# A minibinder for a Moorena helix-turn-helix protein

The target is a helix-turn-helix domain-containing protein from Moorena.

Target sequence: MERLEQLGQQREPKQENSYPYPITEREQILIRLYSYYQLGMTPQRFYQKWDVTQKDIALICSCSAHTVNGWFNTTRRCYPPTAAHLRHLAIMDFLLEDFETIPRELLDRLCLKEDRMVN

Starting binder sequence: GRPITLSDLTDEEVLDVLEATLLVKIALRENLPDRFVSRQGDLTLVFIRDPPPDPDLNPWTVHIERDGVRLIAHITVDKNGKISLALERQ

This is the structural model for those sequences.
């Protein structure tokens, strides 16, 4: 179910929506700007794609190995990954694929003091 | 806005810039619209493809907003996929 936008739209001048006329190309672009794109990658996809351990995934997601084990354990009830967990995995997937194209300064900001190795 | 460097960003803002960069590369690879929005929690990213100064460049302007704090990332992808980045604050 779509969430209604914050009522900040109520600050705009009264809009004239002319449904008898076709919408303009600019209005079509505005409609597409409300398309929602959410960055995320599941732990299962990440684990399948990369030669990593559940401990590595815990580090990436900034959570305990126990939490990650629950995401993979079919017999134990656990909370699912949060949106933040999924986002961290997607960002790491991007880094592992494309680190050569990323500005070195940006990589350095992420890895301030430890080994900057690709694994 | 005011130009800034990566050292001026919080750790969270660095991740937001990386997400913006990833989505620009996805947009080029998947031929997404020249303008689109990505919203996740309290983060809103608005992507706008800029007219290229050079046919080998793919410049994008990405407005990054979190809790009313605004950052603008100018992300350019060259013909080899290499990324250059310039940042400013609202």
């Amino acid at each position: 179910m779509e969430r209604l936008e914050q009522l900040g739209q109520q600050r705009e001048p009264k809009q004239e929506n002319s449904y008898p006329y076709p919408i303009t190309e600019r209005e079509q672009i505005l409609i597409r700007l409300y398309s929602y794109y959410q960055l995320g990658m599941t732990p299962q996809r990440f684990y399948q794609k990369w030669d990593v351990t559940q401990k590595d995934i815990a580090l990436i997601c900034s959570c305990s190995a126990h939490t990650v084990n629950g995401w993979f354990n079919t017999t134990r009830r656990c909370y699912p990954p949060t949106a933040a967990h999924l986002r961290h995995l997607a960002i790491m997937d991007f880094l592992l694929e494309d680190f050569e194209t990323i500005p070195r300064e940006l990589l350095d900001r992420l890895c301030l003091k430890e080994d900057r190795m690709v694994n | 806005g005011r130009p800034i460097t990566l050292s001026d960003l919080t750790d969270e803002e660095v991740l937001d810039v990386l997400e913006a960069t990833l989505l620009v590369k996805i947009a080029l690879r998947e031929n997404l619209p020249d303008r689109f929005v990505s919203r996740q929690g309290d983060l809103t990213l608005v992507f706008i493809r800029d007219p290229p100064p050079d046919p080998d460049l793919n410049p994008w302007t990405v407005h990054i907003e979190r809790d009313g704090v605004r950052l603008i990332a100018h992300i350019t992808v060259d013909k080899n996929g290499k990324i250059s980045l310039a940042l400013e604050r609202q």

All structures and binding effects described here are predicted by computation, and none is measured in an experiment.

## Round 1: R35->K

Binder R35, on strand 1, only grazes target L33. Replacing it with lysine leaves the ranking about the same, and the starting sequence remains the working design. K35 makes the same faint contact, which suggests that this peripheral site distinguishes little between two long, positively charged side chains.

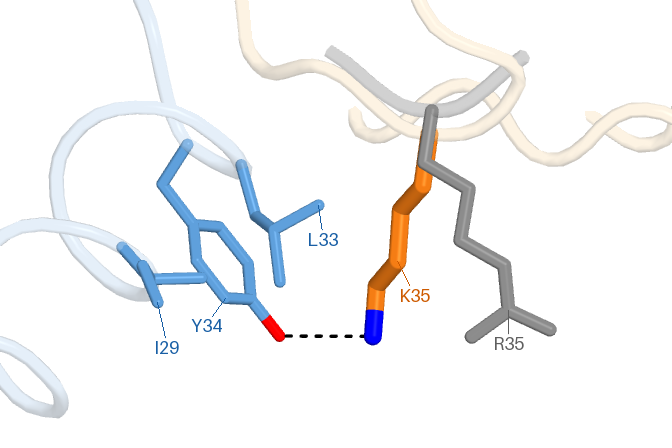
R35->K with target I29, L33 and Y34, showing the old side chain in gray, the new one in orange and target residues in blue. In every panel, a dashed line is a polar contact in that particular model; the discussion ignores those that don't recur across predictions.

## Round 2: L6->R

Binder L6 lies in a loop, where it rests against target E105 and L106 and forms a backbone hydrogen bond to target R109. Arginine here is computed to be strongly unfavorable and is not kept. The variant has no reliable bound pose, so its contacts are unknown. A likely cause is that a charged group replaces a nonpolar one beside target L106, close to the like charge of R109.

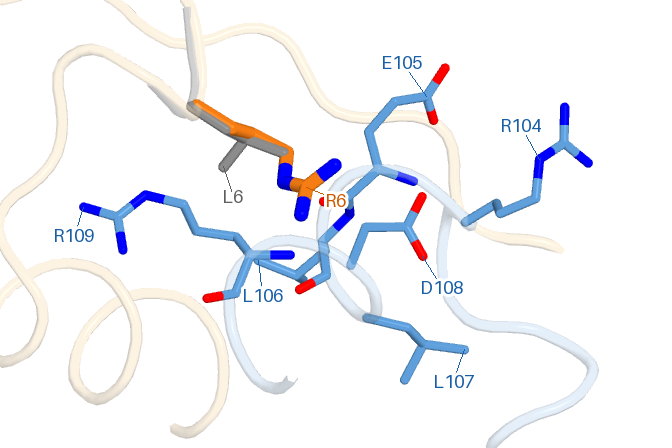
L6->R overlaid on the earlier pose, with target R104, E105, L106, L107, D108 and R109.

## Round 3: E19->D and L43->E

On binder helix 1, E19 packs against target L39 and R87 and forms a salt bridge with the latter. Binder L43, on strand 2, just reaches the same arginine.

The double substitution ranks far lower and is discarded. No dependable complex emerges. Aspartate keeps the charge of glutamate but is one methylene shorter, so it may fall short of its partners. A new charge at position 43 could also disturb the binder's fold, and the two effects cannot be separated.

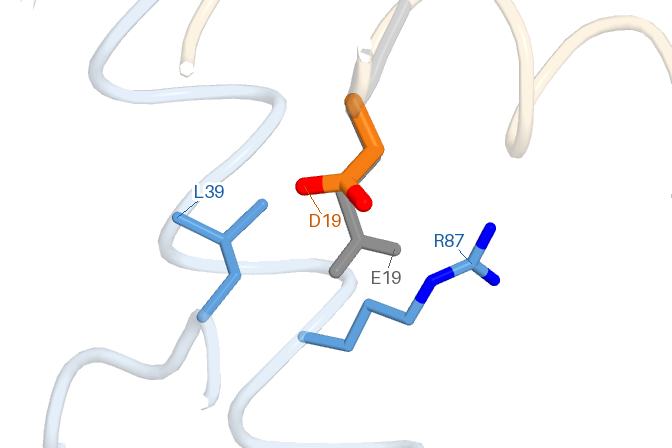
E19->D overlaid on the earlier pose, with target L39 and R87.

## Round 4: L23->I

Binder L23, in helix 1, makes only glancing contact with target Y37. The isoleucine variant ranks lower, so leucine stays. The variant cannot be placed with confidence, and so faint an original contact does not explain the result. One possibility is that isoleucine, which branches next to the backbone, fits this helix less well.

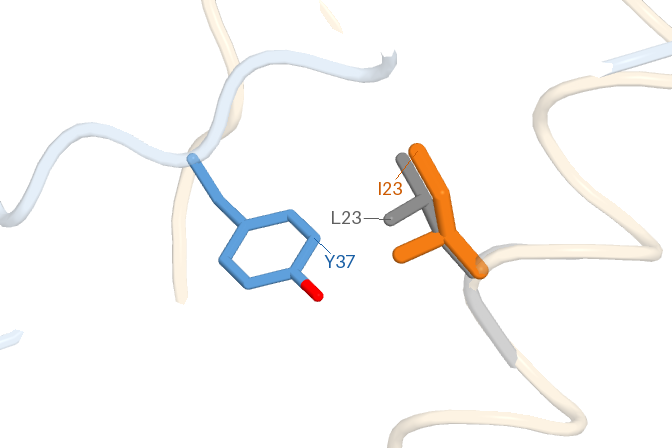
L23->I overlaid on the earlier pose, with target Y37.

## Round 5: T10->S and S38->L

Binder T10 is a loop residue that brushes target R109. Binder S38, on strand 1, lies against target Y37 and hydrogen-bonds to its backbone.

Together the substitutions are predicted to impair binding, and neither is retained. The new pose is uncertain. Leucine has no hydroxyl to offer the target backbone and needs more room than serine, which makes position 38 a plausible cause, although T10->S may contribute.

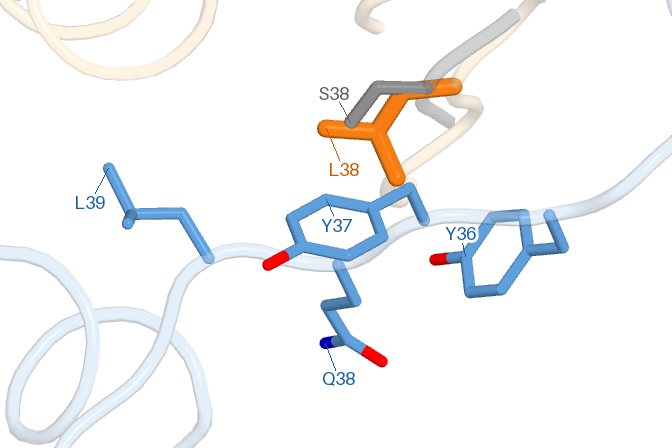
S38->L overlaid on the earlier pose, with target Y36, Y37, Q38 and L39.

## Round 6: L6->Y and T10->I

Both substitutions fall in the binder loop before helix 1, where L6 packs against target E105 and L106 and T10 lightly meets target R109. The variant ranks far below the working design and is set aside. It yields no trustworthy pose. Tyrosine, like arginine in round 2, may be too large for position 6, but the isoleucine could share the blame.

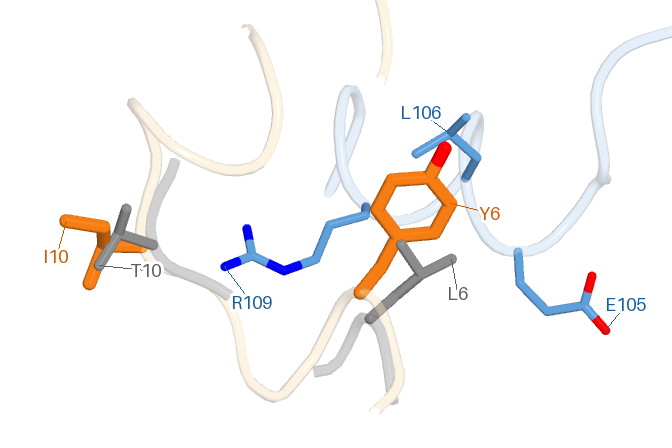
L6->Y and T10->I overlaid on the earlier pose, with target E105, L106 and R109.

## Round 7: T21->M and V37->I

Binder T21, in helix 1, has no consistent contact with the target. On strand 1, binder V37 shares a backbone-to-backbone hydrogen bond with target Y37.

The pair is computed to be strongly favorable, and both substitutions enter the working design. M21 packs against target F94, P103 and L106. Binder I37 loses the hydrogen bond and only skims target Y37, while binder F36 gains contact with target L33. The likeliest source of the gain is the long, flexible methionine reaching a hydrophobic patch that threonine cannot, though it is not tested alone.

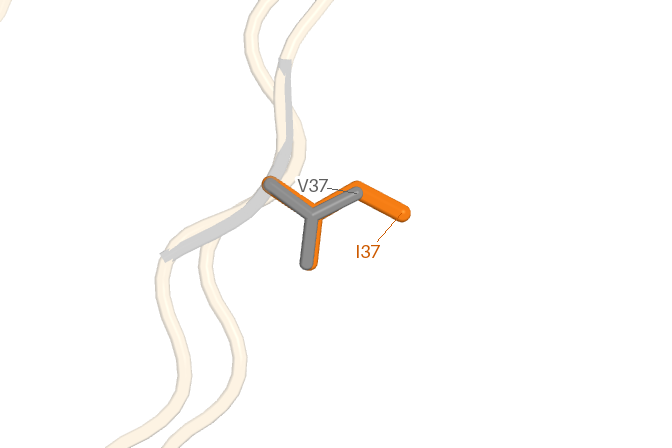
V37->I with the old binder overlaid on the new pose and no target residue near enough to be drawn.

## Round 8: L6->V and I37->V

In the working design, binder L6 still lies against target E105 and L106, but without its backbone hydrogen bond. Binder I37 has little contact with target Y37.

Valine at both positions is predicted to improve binding, and both are carried forward. V6 packs against target E105, L106 and R109 and regains the backbone bond to R109. V37 hydrogen-bonds to the backbone of target S35 and Y37, while binder F36 loses its packing with target L33.

A compact nonpolar residue may let the loop settle closer, and valine may suit the strand pairing better. Either could account for the gain. The reversal also shows that I37 is not needed to rank well above the start.

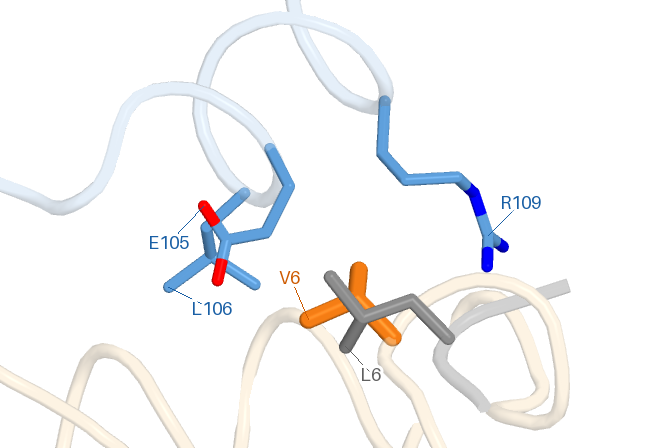
L6->V with target E105, L106 and R109.

## Round 9: K82->S

Binder K82, on strand 5, sits at the fringe of target E100 and T101. Serine is computed to be roughly neutral, and the working design keeps lysine. S82 retains a light touch on target T101, and elsewhere binder E19 loses its packing against target R87. The lysine apparently gains little from the nearby glutamate.

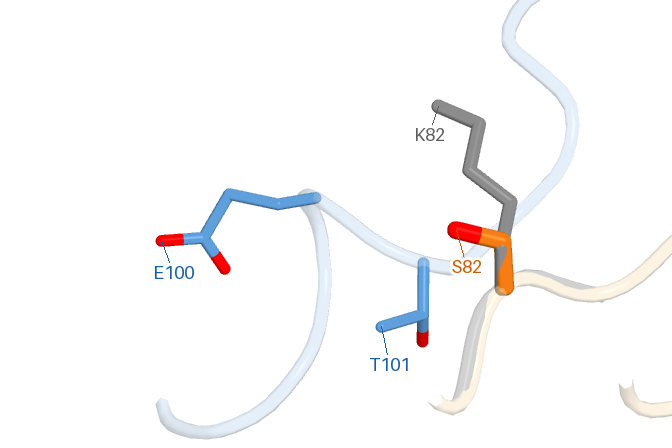
K82->S with target E100 and T101.

## Round 10: L15->D and I26->Q

In binder helix 1, L15 now rests on target I91, while I26 grazes target Y37 and L39. These substitutions are predicted to impair binding severely and are dropped. No convincing pose is found. Placing aspartate against a hydrophobic side chain probably costs it favorable interactions with water, and either polar replacement might also unsettle the packing of the helix.

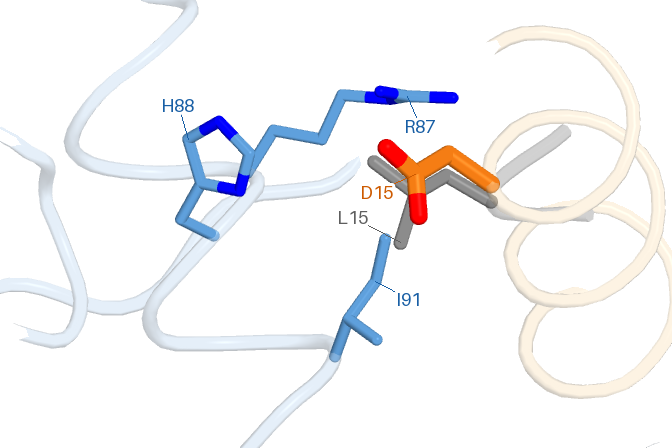
L15->D overlaid on the earlier pose, with target R87, H88 and I91.

## Round 11: D11->Q and V14->W

At the start of helix 1, binder D11 forms salt bridges with target R109 and K113. Binder V14 nestles among target L106, R109 and L110.

This combination ranks far lower, leaving the working design as it is. Its bound arrangement is unresolved. Glutamine lacks the charge needed for the salt bridges, and tryptophan may overfill the space that valine occupies, so either or both could be responsible.

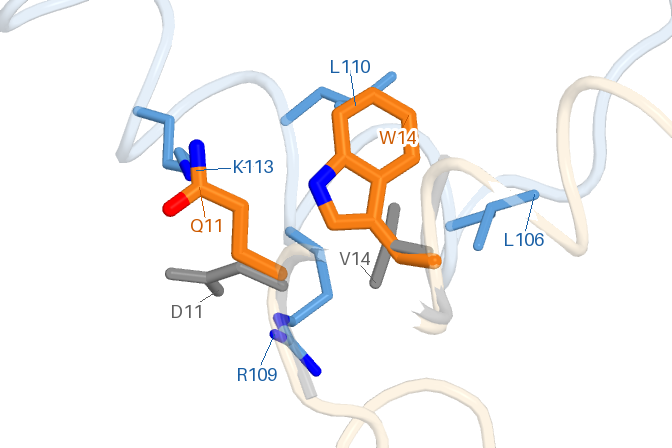
V14->W and D11->Q overlaid on the earlier pose, with target L106, R109, L110 and K113.

## Round 12: S38->N and G81->Y

Binder S38 hydrogen-bonds to the backbone of target Y37, and binder G81, on strand 5, just meets target T101. The paired change is computed to be unfavorable and is not adopted.

N38 loses the hydrogen bond and only brushes target Y34 and Q38, while Y81 still makes scant contact with target T101. Binder V37 and Q40 lose their hydrogen bonds to the backbone of target Y37 and A83, respectively, and binder E19 stops packing against target R87. This pattern suggests that strand 1 shifts. A preference for serine at position 38 would also fit round 5, but neither round isolates it.

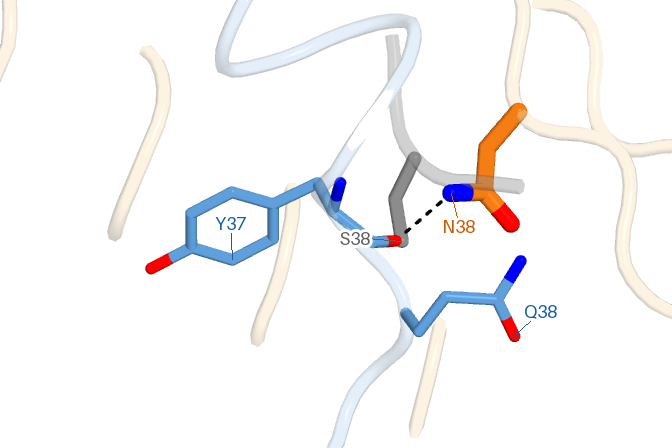
S38->N with target Y37 and Q38.

## Round 13: D16->Y and R66->H

Both binder residues lie near target R87. D16, in helix 1, forms a salt bridge with it, whereas R66, on strand 3, brings a like charge close.

The variant ranks lower, and both original residues stay. Y16 scarcely reaches target R87, and H66 has no persistent target contact. Binder V17 gains packing against target L106, while binder K25 loses it against target F94. Losing the salt bridge may cost more than relieving the repulsion returns.

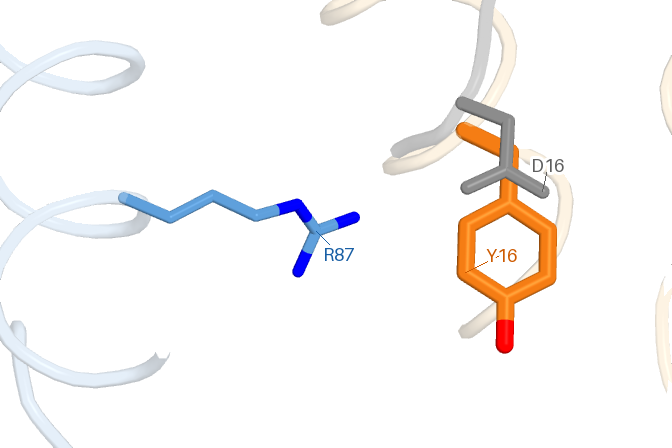
D16->Y with target R87.

## Round 14: L22->A

Binder L22 projects from helix 1 onto target L39, A90 and F94. With alanine in its place the design ranks higher, and this variant becomes the working design.

A22 still packs against target L39 and F94, but no longer against A90. Packing also disappears between binder L18 and target I102, and between binder K25 and target F94. These losses do not explain the gain. Leucine may be somewhat crowded here, or the helix may benefit from alanine's strong helical preference.

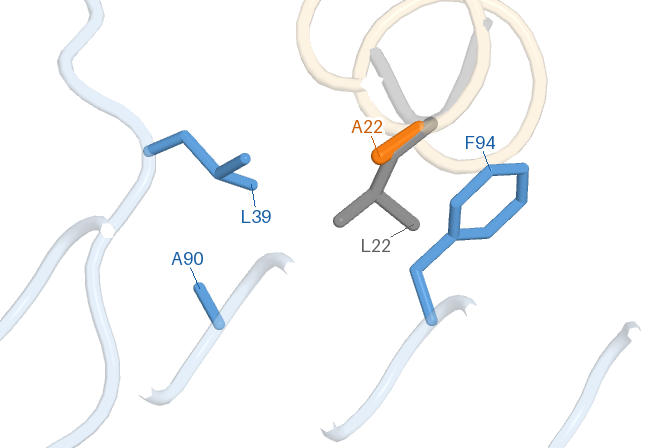
L22->A with target L39, A90 and F94.

## Round 15: A22->R and V37->T

Binder A22 sits against target L39 and F94, while binder V37 now only skims target Y36 and Y37. The two substitutions are computed to be highly unfavorable and are rejected. The variant lacks a reliable pose. A hydrophobic site that favors alanine over leucine is unlikely to accept a large, charged arginine, although the polar threonine may add to the penalty.

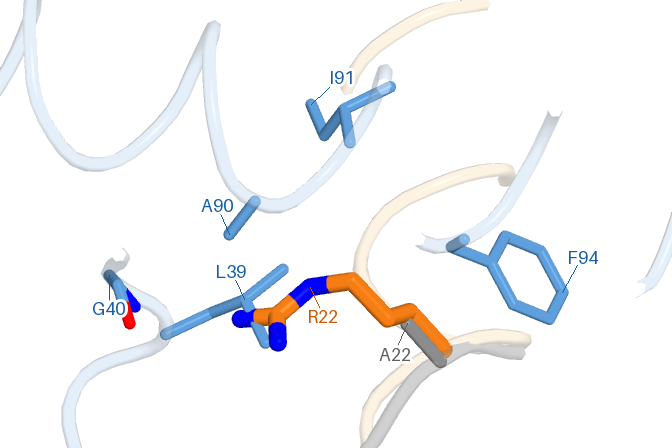
A22->R overlaid on the earlier pose, with target L39, G40, A90, I91 and F94.

## Round 16: L9->E and P33->D

These binder residues lie in separate loops. L9 forms a backbone hydrogen bond to target R109, and P33 rests against target L33.

Making both acidic is predicted to impair binding greatly, so the working design is unchanged. The new contacts cannot be assigned with confidence. Glutamate could in principle keep a backbone bond, but the leucine side chain may help hold the loop in place. Replacing proline removes both a backbone restraint and a nonpolar partner for target L33, which may also matter.

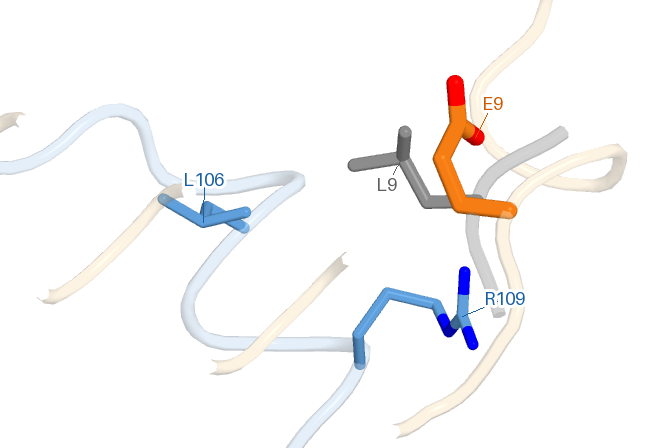
L9->E overlaid on the earlier pose, with target L106 and R109.

## The resulting design

The highest-ranked design is that of round 14, which differs from the start by L6->V, T21->M and L22->A. It ranks far above the starting sequence, and its interface is predicted with confidence.

Final binder sequence: GRPITVSDLTDEEVLDVLEAMALVKIALRENLPDRFVSRQGDLTLVFIRDPPPDPDLNPWTVHIERDGVRLIAHITVDKNGKISLALERQ

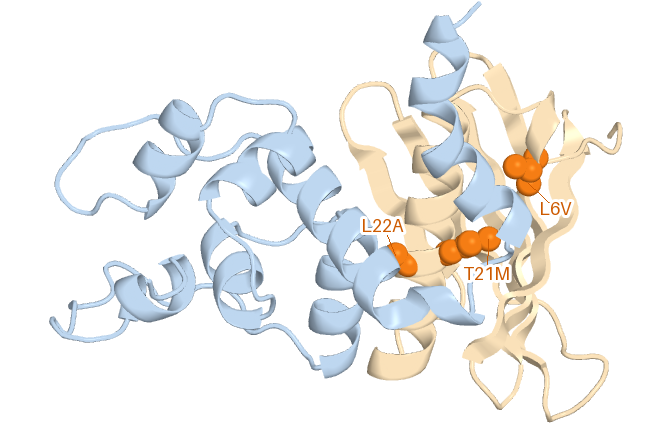
The whole final complex, with the target in pale blue, the binder in pale orange and side chains that differ from the start as orange spheres.

## What the predictions favor

The predictions favor a binder that lays a nonpolar face of helix 1 across the target's hydrophobic surface. Binder V14, V17 and L18 together cover target I91, L95, L106 and L110. A long, flexible side chain at binder position 21 reaches target F94, P103 and L106, while a small one at position 22 suits target L39 and F94. In the preceding loop, position 6 appears best filled by a compact aliphatic residue.

Complementary charges surround this core. Binder D11 pairs with target R109, binder D16 and E19 with target R87, and binder K25 with target D98. Hydrogen bonds involving the backbone secure the edges, linking binder V6 and L9 to target R109, binder S38 and R39 to target Y37 and Q38, and binder I83 to target T101.

The predictions argue directly against arginine at binder position 6 and isoleucine at 23. With less certainty, because the substitutions come in pairs, they also disfavor bulky residues at 6, 14 and 22, new charges at nonpolar sites, shortening E19, neutralizing D11 or D16, and replacing the small hydroxyl side chain of S38.